# Side-chain swaps in a minibinder against tRNA pseudouridine synthase B

The starting design is an arginine-rich, 81-residue minibinder that lays three helices and two loops against tRNA pseudouridine synthase B from Bacillaceae.

Target: MNGVIPLWKPAGMTSHDCVARIRGLLRMKRVGHTGTLDPAVEGVLPICIGKATKIVSLLTDSVKVYEAEISLGKLTTTEDQTGEVVQKADIGSDLTYKACVEALESFQGNIRQIPPMYSAVRVDGRRLYEYAREGIEVDRPERTVTIHEIEMLSKELERVDVDDVRFVFRATCSSGTYIRTLCVNIGEKLGLPAHLSKLIRTEAATIQASETVTFQEIEEAIENDRLDECVQTLSQTLTFLPTYTPKNEEEAKKFKQGQVFPSFADLEPDSYLKIEQLDQKVIAIYQNHPTKDGLMKPFKVFE

Starting design: MERVLREVRRMMREVARDRRGYRMYRQFRNLYRSIRRGFISDEEAASRRLRQLLRRYRRSQSRDGNGRFSLLAYLARRRRR

Co-folded model of the target and the binder:
């Protein structure tokens, strides 16, 4: 069995827990996930199985879509609802919906983020969360991320308490974006402490929430001998790549053997090219040769 | 092949009107470009790819109406206690 399980990760499990559970359910070793979700976060977590584990890095680097609830009024140690409150402010009635929309929209484009202390980013050989567990403060590296689109979803602000005003937004962003930190930064733009109160990931690796399956659905499919209904093919998952279909079996065999070819003039320099046969079997992914101009070579071959 | 290209172009226009359809637009555009560039020269292969994208698009439309995958809907249910 080779392909991608479009898992809806439940709250309370780590991404690693999800991989381990899939390994057990399928009795497979070749299982990997394609972009970590915090334990408290639900959402799309594509799981590569079998030969599809060769594309884990390709899918990890994909654009992500989140829906997030921000809570204005309190800043926490984790930048989300699980941390201890470290700053707070009452929110006056002068905070307007329009001001929140404007603050939100100001984050579209390239922004710089400092990763949260409770994250897997490494400094001096150690992960930030290891420093945080010991109470050690460290200088954290800035990263540039891209907010491709950001959109207010709430039609009005929700006043939960004097120090807790909330709204919901959607963000389409580059890999490595921390929505927790984005919420803090939105608050700073408004002159308020803030944190992330709830998050779901609605898209990863072009897999949308509507395409996902739960663990319960996977278990039921296994019991009824329908596991294949829970697994996307490589063709289905890689629809975001330009596609070349070999003219005949002779040409297809050369791709399967990893032969180097002249590149296509209109293939973007950093683009991958999916090699897919008439029956939608993906046999390889090719890329422009990094050192030999005008040539392309295999990135991955799937036999 | 002109039939497949016309349908792909029609879908690109339809999806472009949907602010939430940006990534589906790019997928239809990739198919359009692959056909125009001769990367997919077999009409049956192009048609299968088009049907694959159409199925994916229709699934996204049928499950996108404030259902189980909407944070606003989820939060509304929780406030009912």
């Amino acid at each position: 069995m080779n392909g991608v399980i479009p898992l809806w990760k439940p709250a309370g499990m780590t991404s690693h827990d999800c991989v381990a559970r899939i390994r057990g359910l399928l009795r497979m070793k070749r299982v990997g996930h394609t972009g970590t979700l915090d334990p408290a976060v639900e959402g799309v977590l594509p799981i590569c199985i079998g030969k599809a584990t060769k594309i884990v890095s390709l899918l990890t680097d994909s654009v992500k879509v989140y829906e997030a609830e921000i809570s204005l009024g309190k800043l926490t140690t984790t930048e989300d609802q699980t941390g201890e409150v470290v700053q707070k402010a009452d929110i006056g009635s002068d905070l307007t919906y329009k001001a929140c929309v404007e603050a939100l929209e100001s984050f579209q484009g390239n922004i710089r983020q400092i990763p949260p202390m409770y994250s897997a980013v490494r400094v001096d050989g150690r992960r930030l969360y290891e420093y945080a567990r010991e109470g050690i403060e460290v200088d954290r590296p800035e990263r540039t991320v891209t907010i491709h689109e950001i959109e207010m979803l709430s039609k009005e602000l929700e006043r939960v308490d004097v120090d807790d005003v909330r709204f919901v937004f959607r963000a389409t962003c580059s890999s490595g974006t921390y929505i927790r930190t984005l919420c803090v930064n939105i608050g700073e733009k408004l002159g308020l402490p803030a944190h992330l109160s709830k998050l779901i990931r609605t898209e990863a690796a072009t897999i949308q929430a509507s395409e996902t399956v739960t663990f319960q659905e996977i278990e039921e499919a296994i019991e009824n001998d329908r596991l294949d209904e829970c697994v996307q093919t490589l063709s289905q998952t890689l629809t975001f790549l330009p596609t070349y279909t070999p003219k005949n079996e002779e040409e297809a065999k050369k791709f399967k053997q990893g032969q180097v070819f002249p590149s296509f003039a209109d293939l973007e320099p950093d683009s991958y090219l999916k090699i897919e046969q008439l029956d939608q079997k993906v046999i390889a992914i090719y890329q422009n040769h990094p050192t030999k101009d005008g040539l392309m070579k295999p990135f991955k071959v799937f036999e | 092949m002109e039939r497949v290209l016309r349908e792909v172009r029609r879908m690109m226009r339809e999806v472009a009107r949907d602010r939430r359809g940006y990534r589906m637009y790019r997928q239809f555009r990739n198919l359009y470009r692959s056909i125009r560039r001769g990367f997919i020269s077999d009409e049956e292969a192009a048609s299968r790819r088009l049907r694959q994208l159409l199925r994916r698009y229709r699934r996204s439309q049928s499950r996108d109406g404030n259902g189980r995958f909407s944070l606003l809907a989820y939060l509304a249910r929780r406030r009912r206690r």

Helices 2 and 3 meet the target around its Thr239, and between them binder Phe39 rests against target Tyr244, Phe264 and Leu273. Binder Phe69 touches target Trp8, while helix 4 sets its leucines on the target's strands.

All structures and binding outcomes here are computed predictions, not measurements. Each trial alters the template, the best design so far, and its swaps are kept only if they improve on it.

## Trial 1: I40A, R49D, F69H

Consider I40A, R49D and F69H, which together are predicted to worsen binding. Ala40 gives up packing on target Thr243, and His69 keeps target Trp8 and Ala209 but loses Ser210. Asp49 puts a negative charge beside target Glu276, where repulsion plausibly adds to the cost.

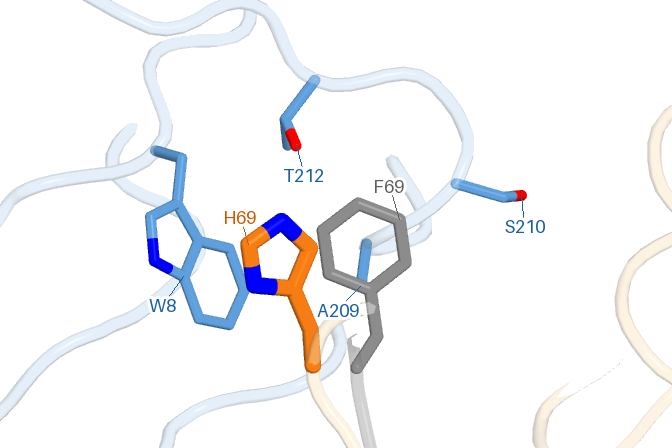
F69H near target Trp8, Ala209 and Ser210, with the old side chain gray, the new one orange and target residues blue. These views use one predicted model apiece and draw its polar contacts as dashes; the text follows the consensus of the predictions, so the two can differ.

## Trial 2: S34N, F39Y

Carrying S34N and F39Y, the binder is expected to attach less firmly. Tyr39 keeps the phenylalanine's contacts and adds target Thr243. Asn34 leans on target Pro242 but loses serine's hydrogen bond to the Thr243 backbone, which looks the likelier liability.

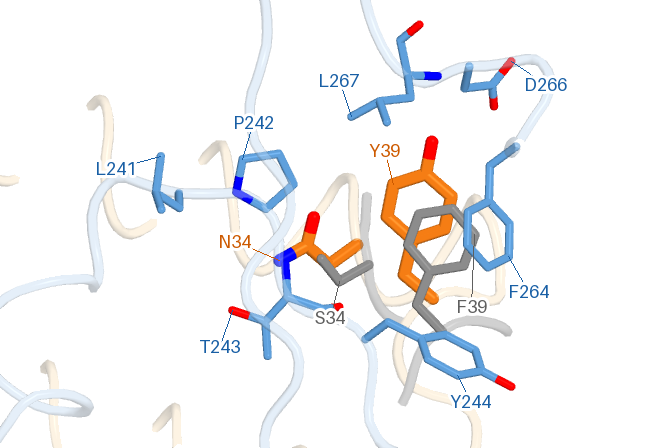
F39Y and S34N beside target Pro242, Thr243, Tyr244 and Phe264.

## Trial 3: R23K, R48Y, F69E

With R23K, R48Y and F69E, predicted affinity decreases. Each swap removes something: Lys23 lacks the salt bridge to target Glu203, Tyr48 lacks the hydrogen bond to the backbone of target Leu278, and Glu69 abandons the patch around target Trp8.

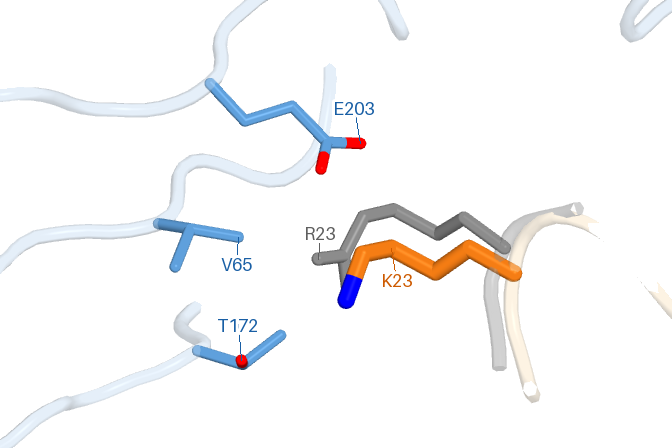
R23K near target Val65, Thr172 and Glu203.

## Trial 4: R20T, F39L, A45M

Consider R20T, F39L and A45M, which weaken modelled binding. Thr20 removes a positive charge from beside target Arg170, and Met45 gains packing on target Glu276 and Leu278. Leu39, however, no longer reaches target Leu273, so losing the aromatic ring may outweigh those apparent benefits.

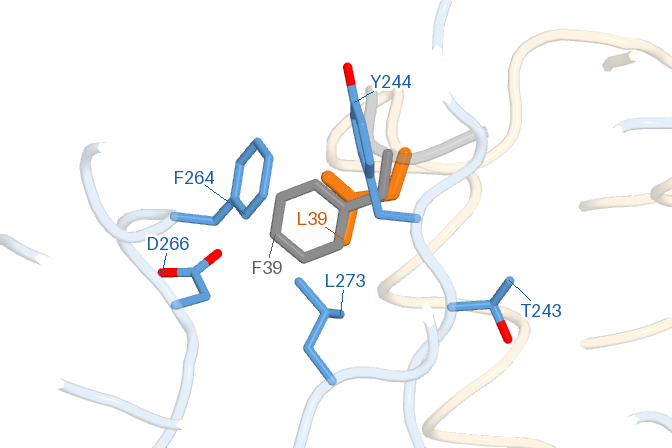
F39L among target Tyr244, Phe264 and Leu273.

## Trial 5: Y22R, Q27E, F39Y

Carrying Y22R, Q27E and F39Y, the binder is predicted to attach more firmly, and all three enter the template. Arg22 forms a new salt bridge with target Glu149, Glu27 retains glutamine's contacts, and Tyr39 hydrogen-bonds to target Asp266. That bond is absent when F39Y accompanies S34N, so the tyrosine's value may depend on context.

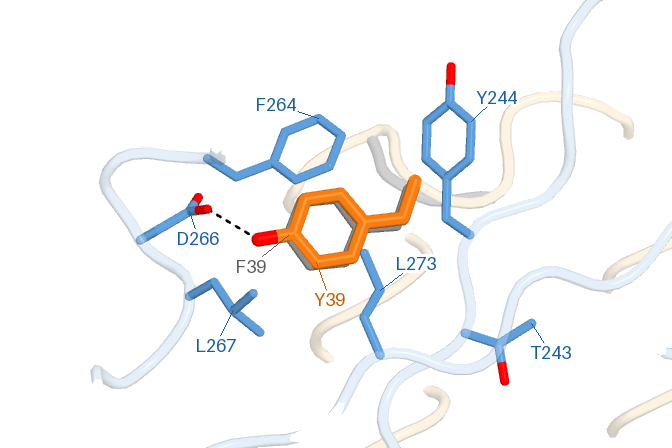
F39Y among target Tyr244, Phe264, Asp266 and Leu273.

## Trial 6: Q52M, L71H

In the event of Q52M and L71H, computed affinity stays about level, and the template stands. Met52 loses a hydrogen bond to target Ser235, and His71 surrenders leucine's broad seat on the strands. Binder Leu72 picks up target Glu67 and Ala68, perhaps compensating.

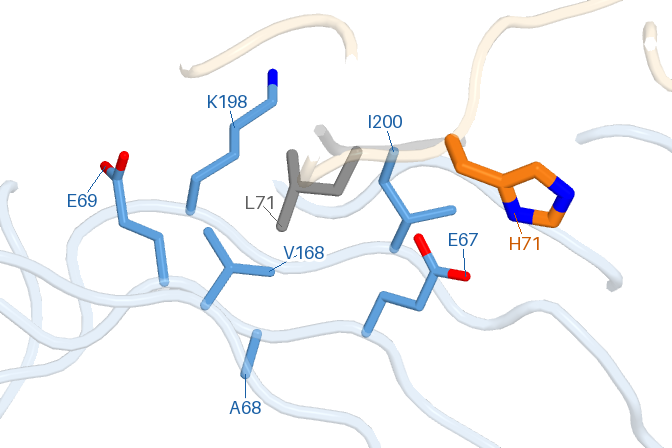
L71H over target Glu67, Val168, Lys198 and Ile200.

## Trial 7: E27K, S34G

Consider E27K and S34G, which are expected to worsen binding. Lys27 trades a hydrogen bond with target Thr239 for one to the Thr206 backbone, and leaves target Phe240. Gly34 loses the bond to target Thr243, and glycine may also loosen the helix.

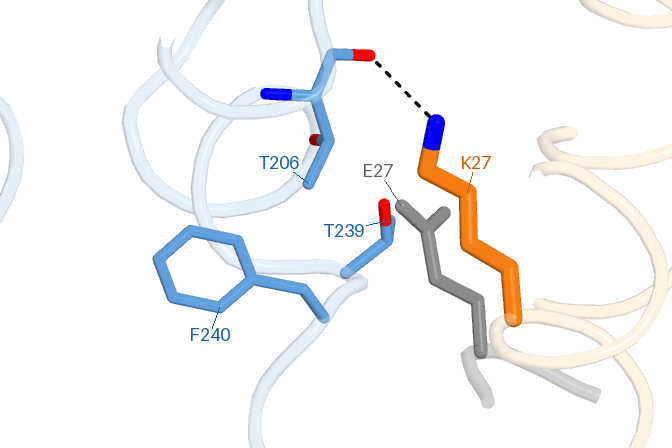
E27K near target Thr206, Thr239 and Phe240.

## Trial 8: N30Q, S60I

Carrying N30Q and S60I, the binder holds on more firmly in the prediction and becomes the template. Gln30, one methylene longer, keeps the hydrogen bond to the backbone of target Phe240 and now lies along Phe240, Leu241 and Pro242. Ile60 meets target Glu211, and binder Tyr39 gains contacts too. Closer packing is a reasonable explanation, though neither swap is tested alone.

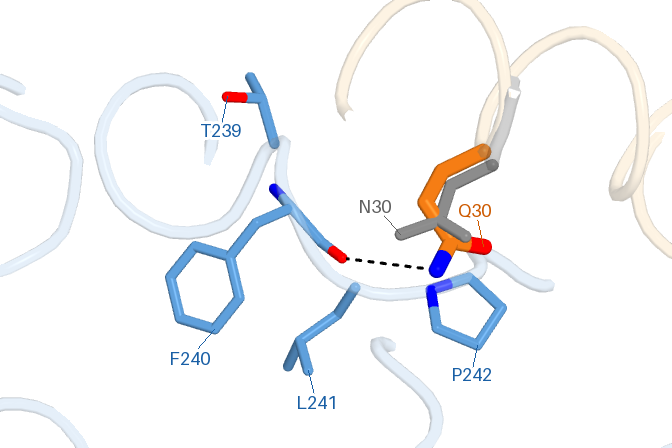
N30Q alongside target Phe240, Leu241 and Pro242.

## Trial 9: M24T, I40L, R49S

With M24T, I40L and R49S, affinity is predicted to fall. Binder position 24 only grazes the target either way. The losses converge on target Thr243: Leu40 just brushes it, Ser49 lacks arginine's hydrogen bond to it, and binder Tyr39 stops packing there.

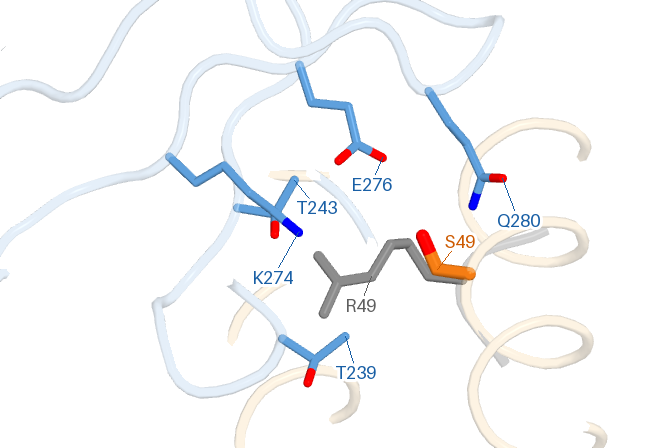
R49S near target Thr243, Lys274 and Glu276.

## Trial 10: E27R, R37Y, L72I

Consider E27R, R37Y and L72I, which weaken computed binding. Arg27 gains hydrogen bonds to target Thr206 and Thr239, and Ile72 keeps leucine's partners. Tyr37 is the more likely culprit, since it forfeits the salt bridge to target Glu268 and the bond to the Asp266 backbone.

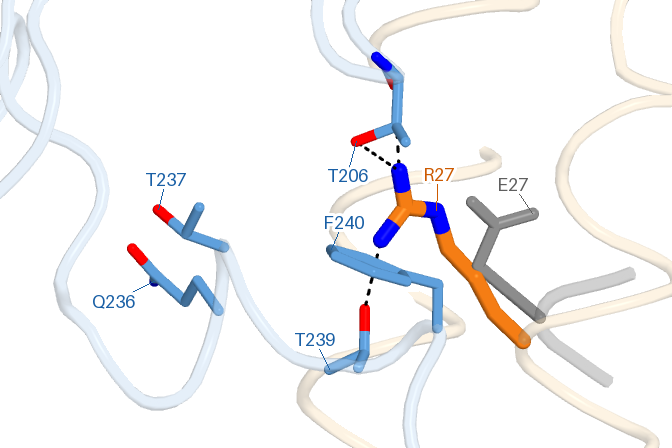
E27R near target Thr206, Thr239 and Phe240.

## Trial 11: R33E, R48K, Y74F

Carrying R33E, R48K and Y74F, the binder is expected to attach about as firmly, so the template stays. Phe74 still rests on target Lys198, and Lys48 keeps its backbone bond to target Gln280. Binder residues 33 and 37 both lose salt bridges to target Glu268, suggesting that these are dispensable.

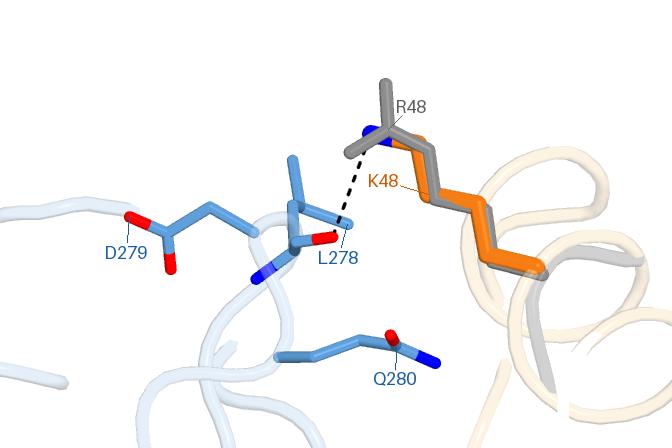
R48K beside target Leu278, Asp279 and Gln280.

## Trial 12: R68F, F69L

In the event of R68F and F69L, predicted affinity hardly moves, and neither is kept. Leu69 disengages, while Phe68 spreads over target Trp8, Ile200, Thr202 and Ala209. One aromatic ring seems to stand in for the other.

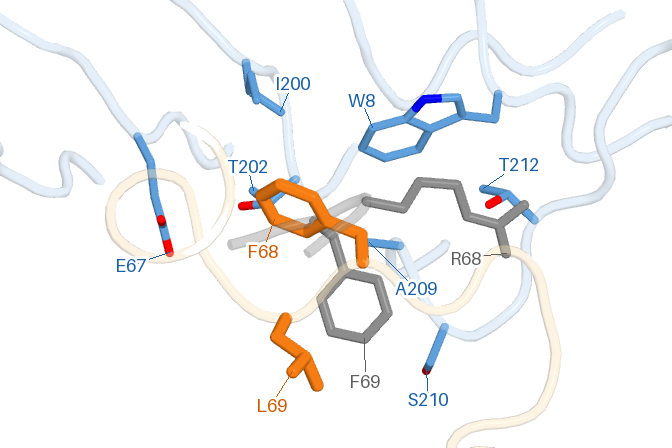
R68F and F69L around target Trp8, Ile200, Thr202 and Ala209.

## Trial 13: R23M, Q30D, L75V

Consider R23M, Q30D and L75V, which are predicted to worsen binding greatly. Met23 still touches target Glu203 but cannot form the salt bridge. The shorter Asp30 loses its hold on target Phe240 through Pro242, and Val75 scarcely reaches target Glu69. Losses at separate sites probably add up.

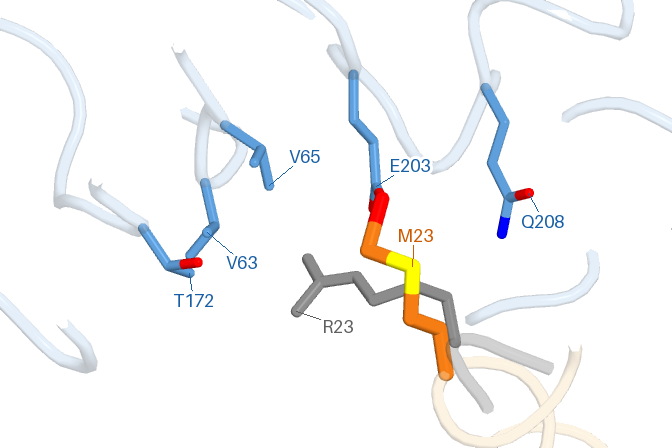
R23M near target Val63, Val65 and Glu203.

## Trial 14: R37E, A45E, L75V

Carrying R37E, A45E and L75V, the modelled binder attaches far less firmly, and its pose shifts. Glu37 lets go of target Asp266 and Glu268, plausibly repelled by them. Glu45 finds no lasting partner, and Val75 again falls short of packing on target Glu69.

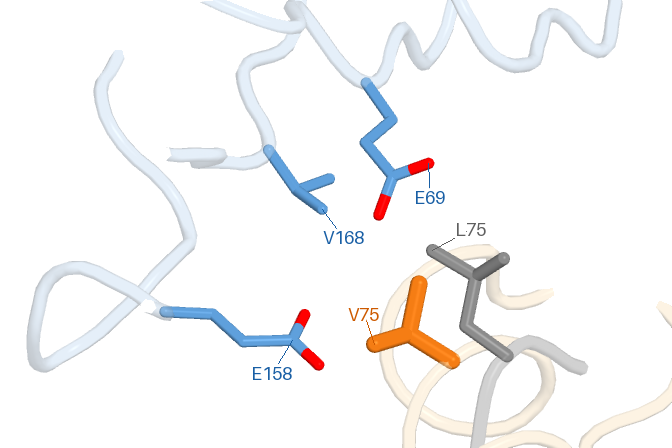
L75V near target Glu69, Glu158 and Val168.

## Trial 15: E27D, R49E

With E27D and R49E, predicted affinity drops sharply. The binder cannot be placed reliably, so no new contacts explain the result. In the template, Glu27 touches target Thr239 and Arg49 bonds to target Thr243; shortening one and reversing the other's charge could disturb both.

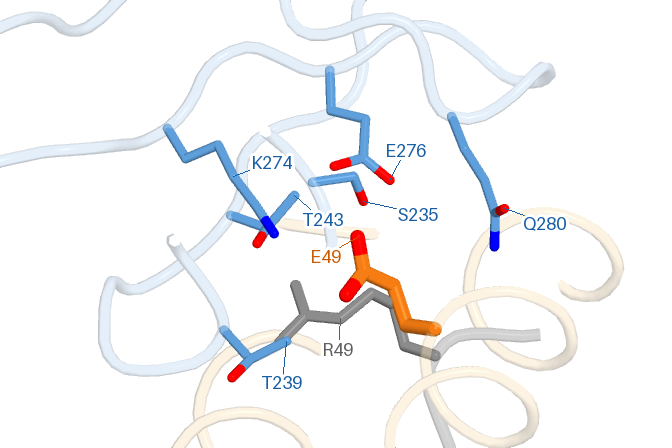
R49E with target Thr243, Lys274 and Glu276.

## Trial 16: S34D, S41G, R63H

Consider S34D, S41G and R63H, which leave predicted binding about the same and are not kept. Asp34 preserves the hydrogen bond to the backbone of target Thr243, which asparagine and glycine both lose. Gly41 gives up only a glancing contact, and His63 stays against target Ser210 without arginine's hydrogen bond.

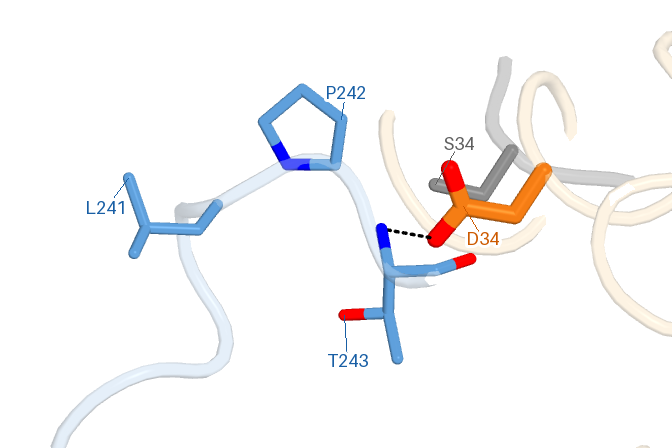
S34D beside target Leu241, Pro242 and Thr243.

## The final design: Y22R, Q27E, N30Q, F39Y, S60I

The best design is the template from trial 8, which includes the swaps of trial 5. It is predicted to bind far better than the start, with a confidently modelled interface.

Final design: MERVLREVRRMMREVARDRRGRRMYREFRQLYRSIRRGYISDEEAASRRLRQLLRRYRRIQSRDGNGRFSLLAYLARRRRR

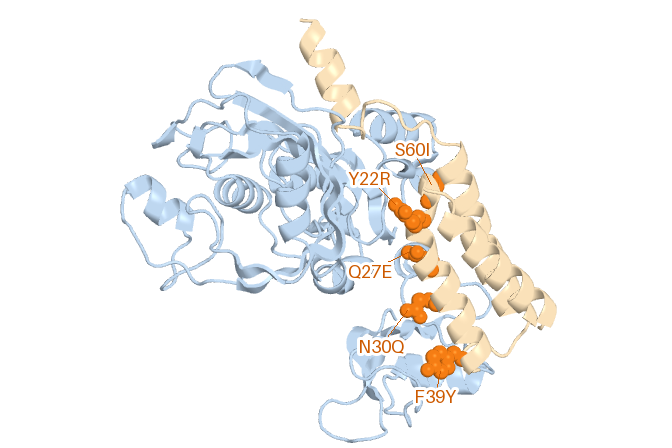
The whole final complex, with the target pale blue, the binder pale orange and side chains that differ from the start as orange spheres.

## What this target wants

The predictions favor a binder that follows the target loop from Thr239 to Thr245 closely, bonding to its backbone. On the binder, that means glutamine at 30, a small hydrogen-bonding residue such as serine or aspartate at 34, tyrosine at 39, isoleucine at 40 and arginine at 49. Since swaps always come in groups, each assignment is an inference.

Around that core, they favor binder Arg23 facing target Glu203, Arg37 facing target Asp266, a phenylalanine at 68 or 69 against target Trp8, and Leu75 reaching target Glu69. Binder Arg22, Glu27 and Ile60 arrive in improving trials, although Arg22 has no steady contact in the final model. Binder positions 33, 63, 74 and even the well-packed 71 appear tolerant.

The changes to avoid are acids at binder positions 37 and 49, positive charge at 27, and shorter side chains at 27, 30 or 75. Each accompanies weaker predicted binding.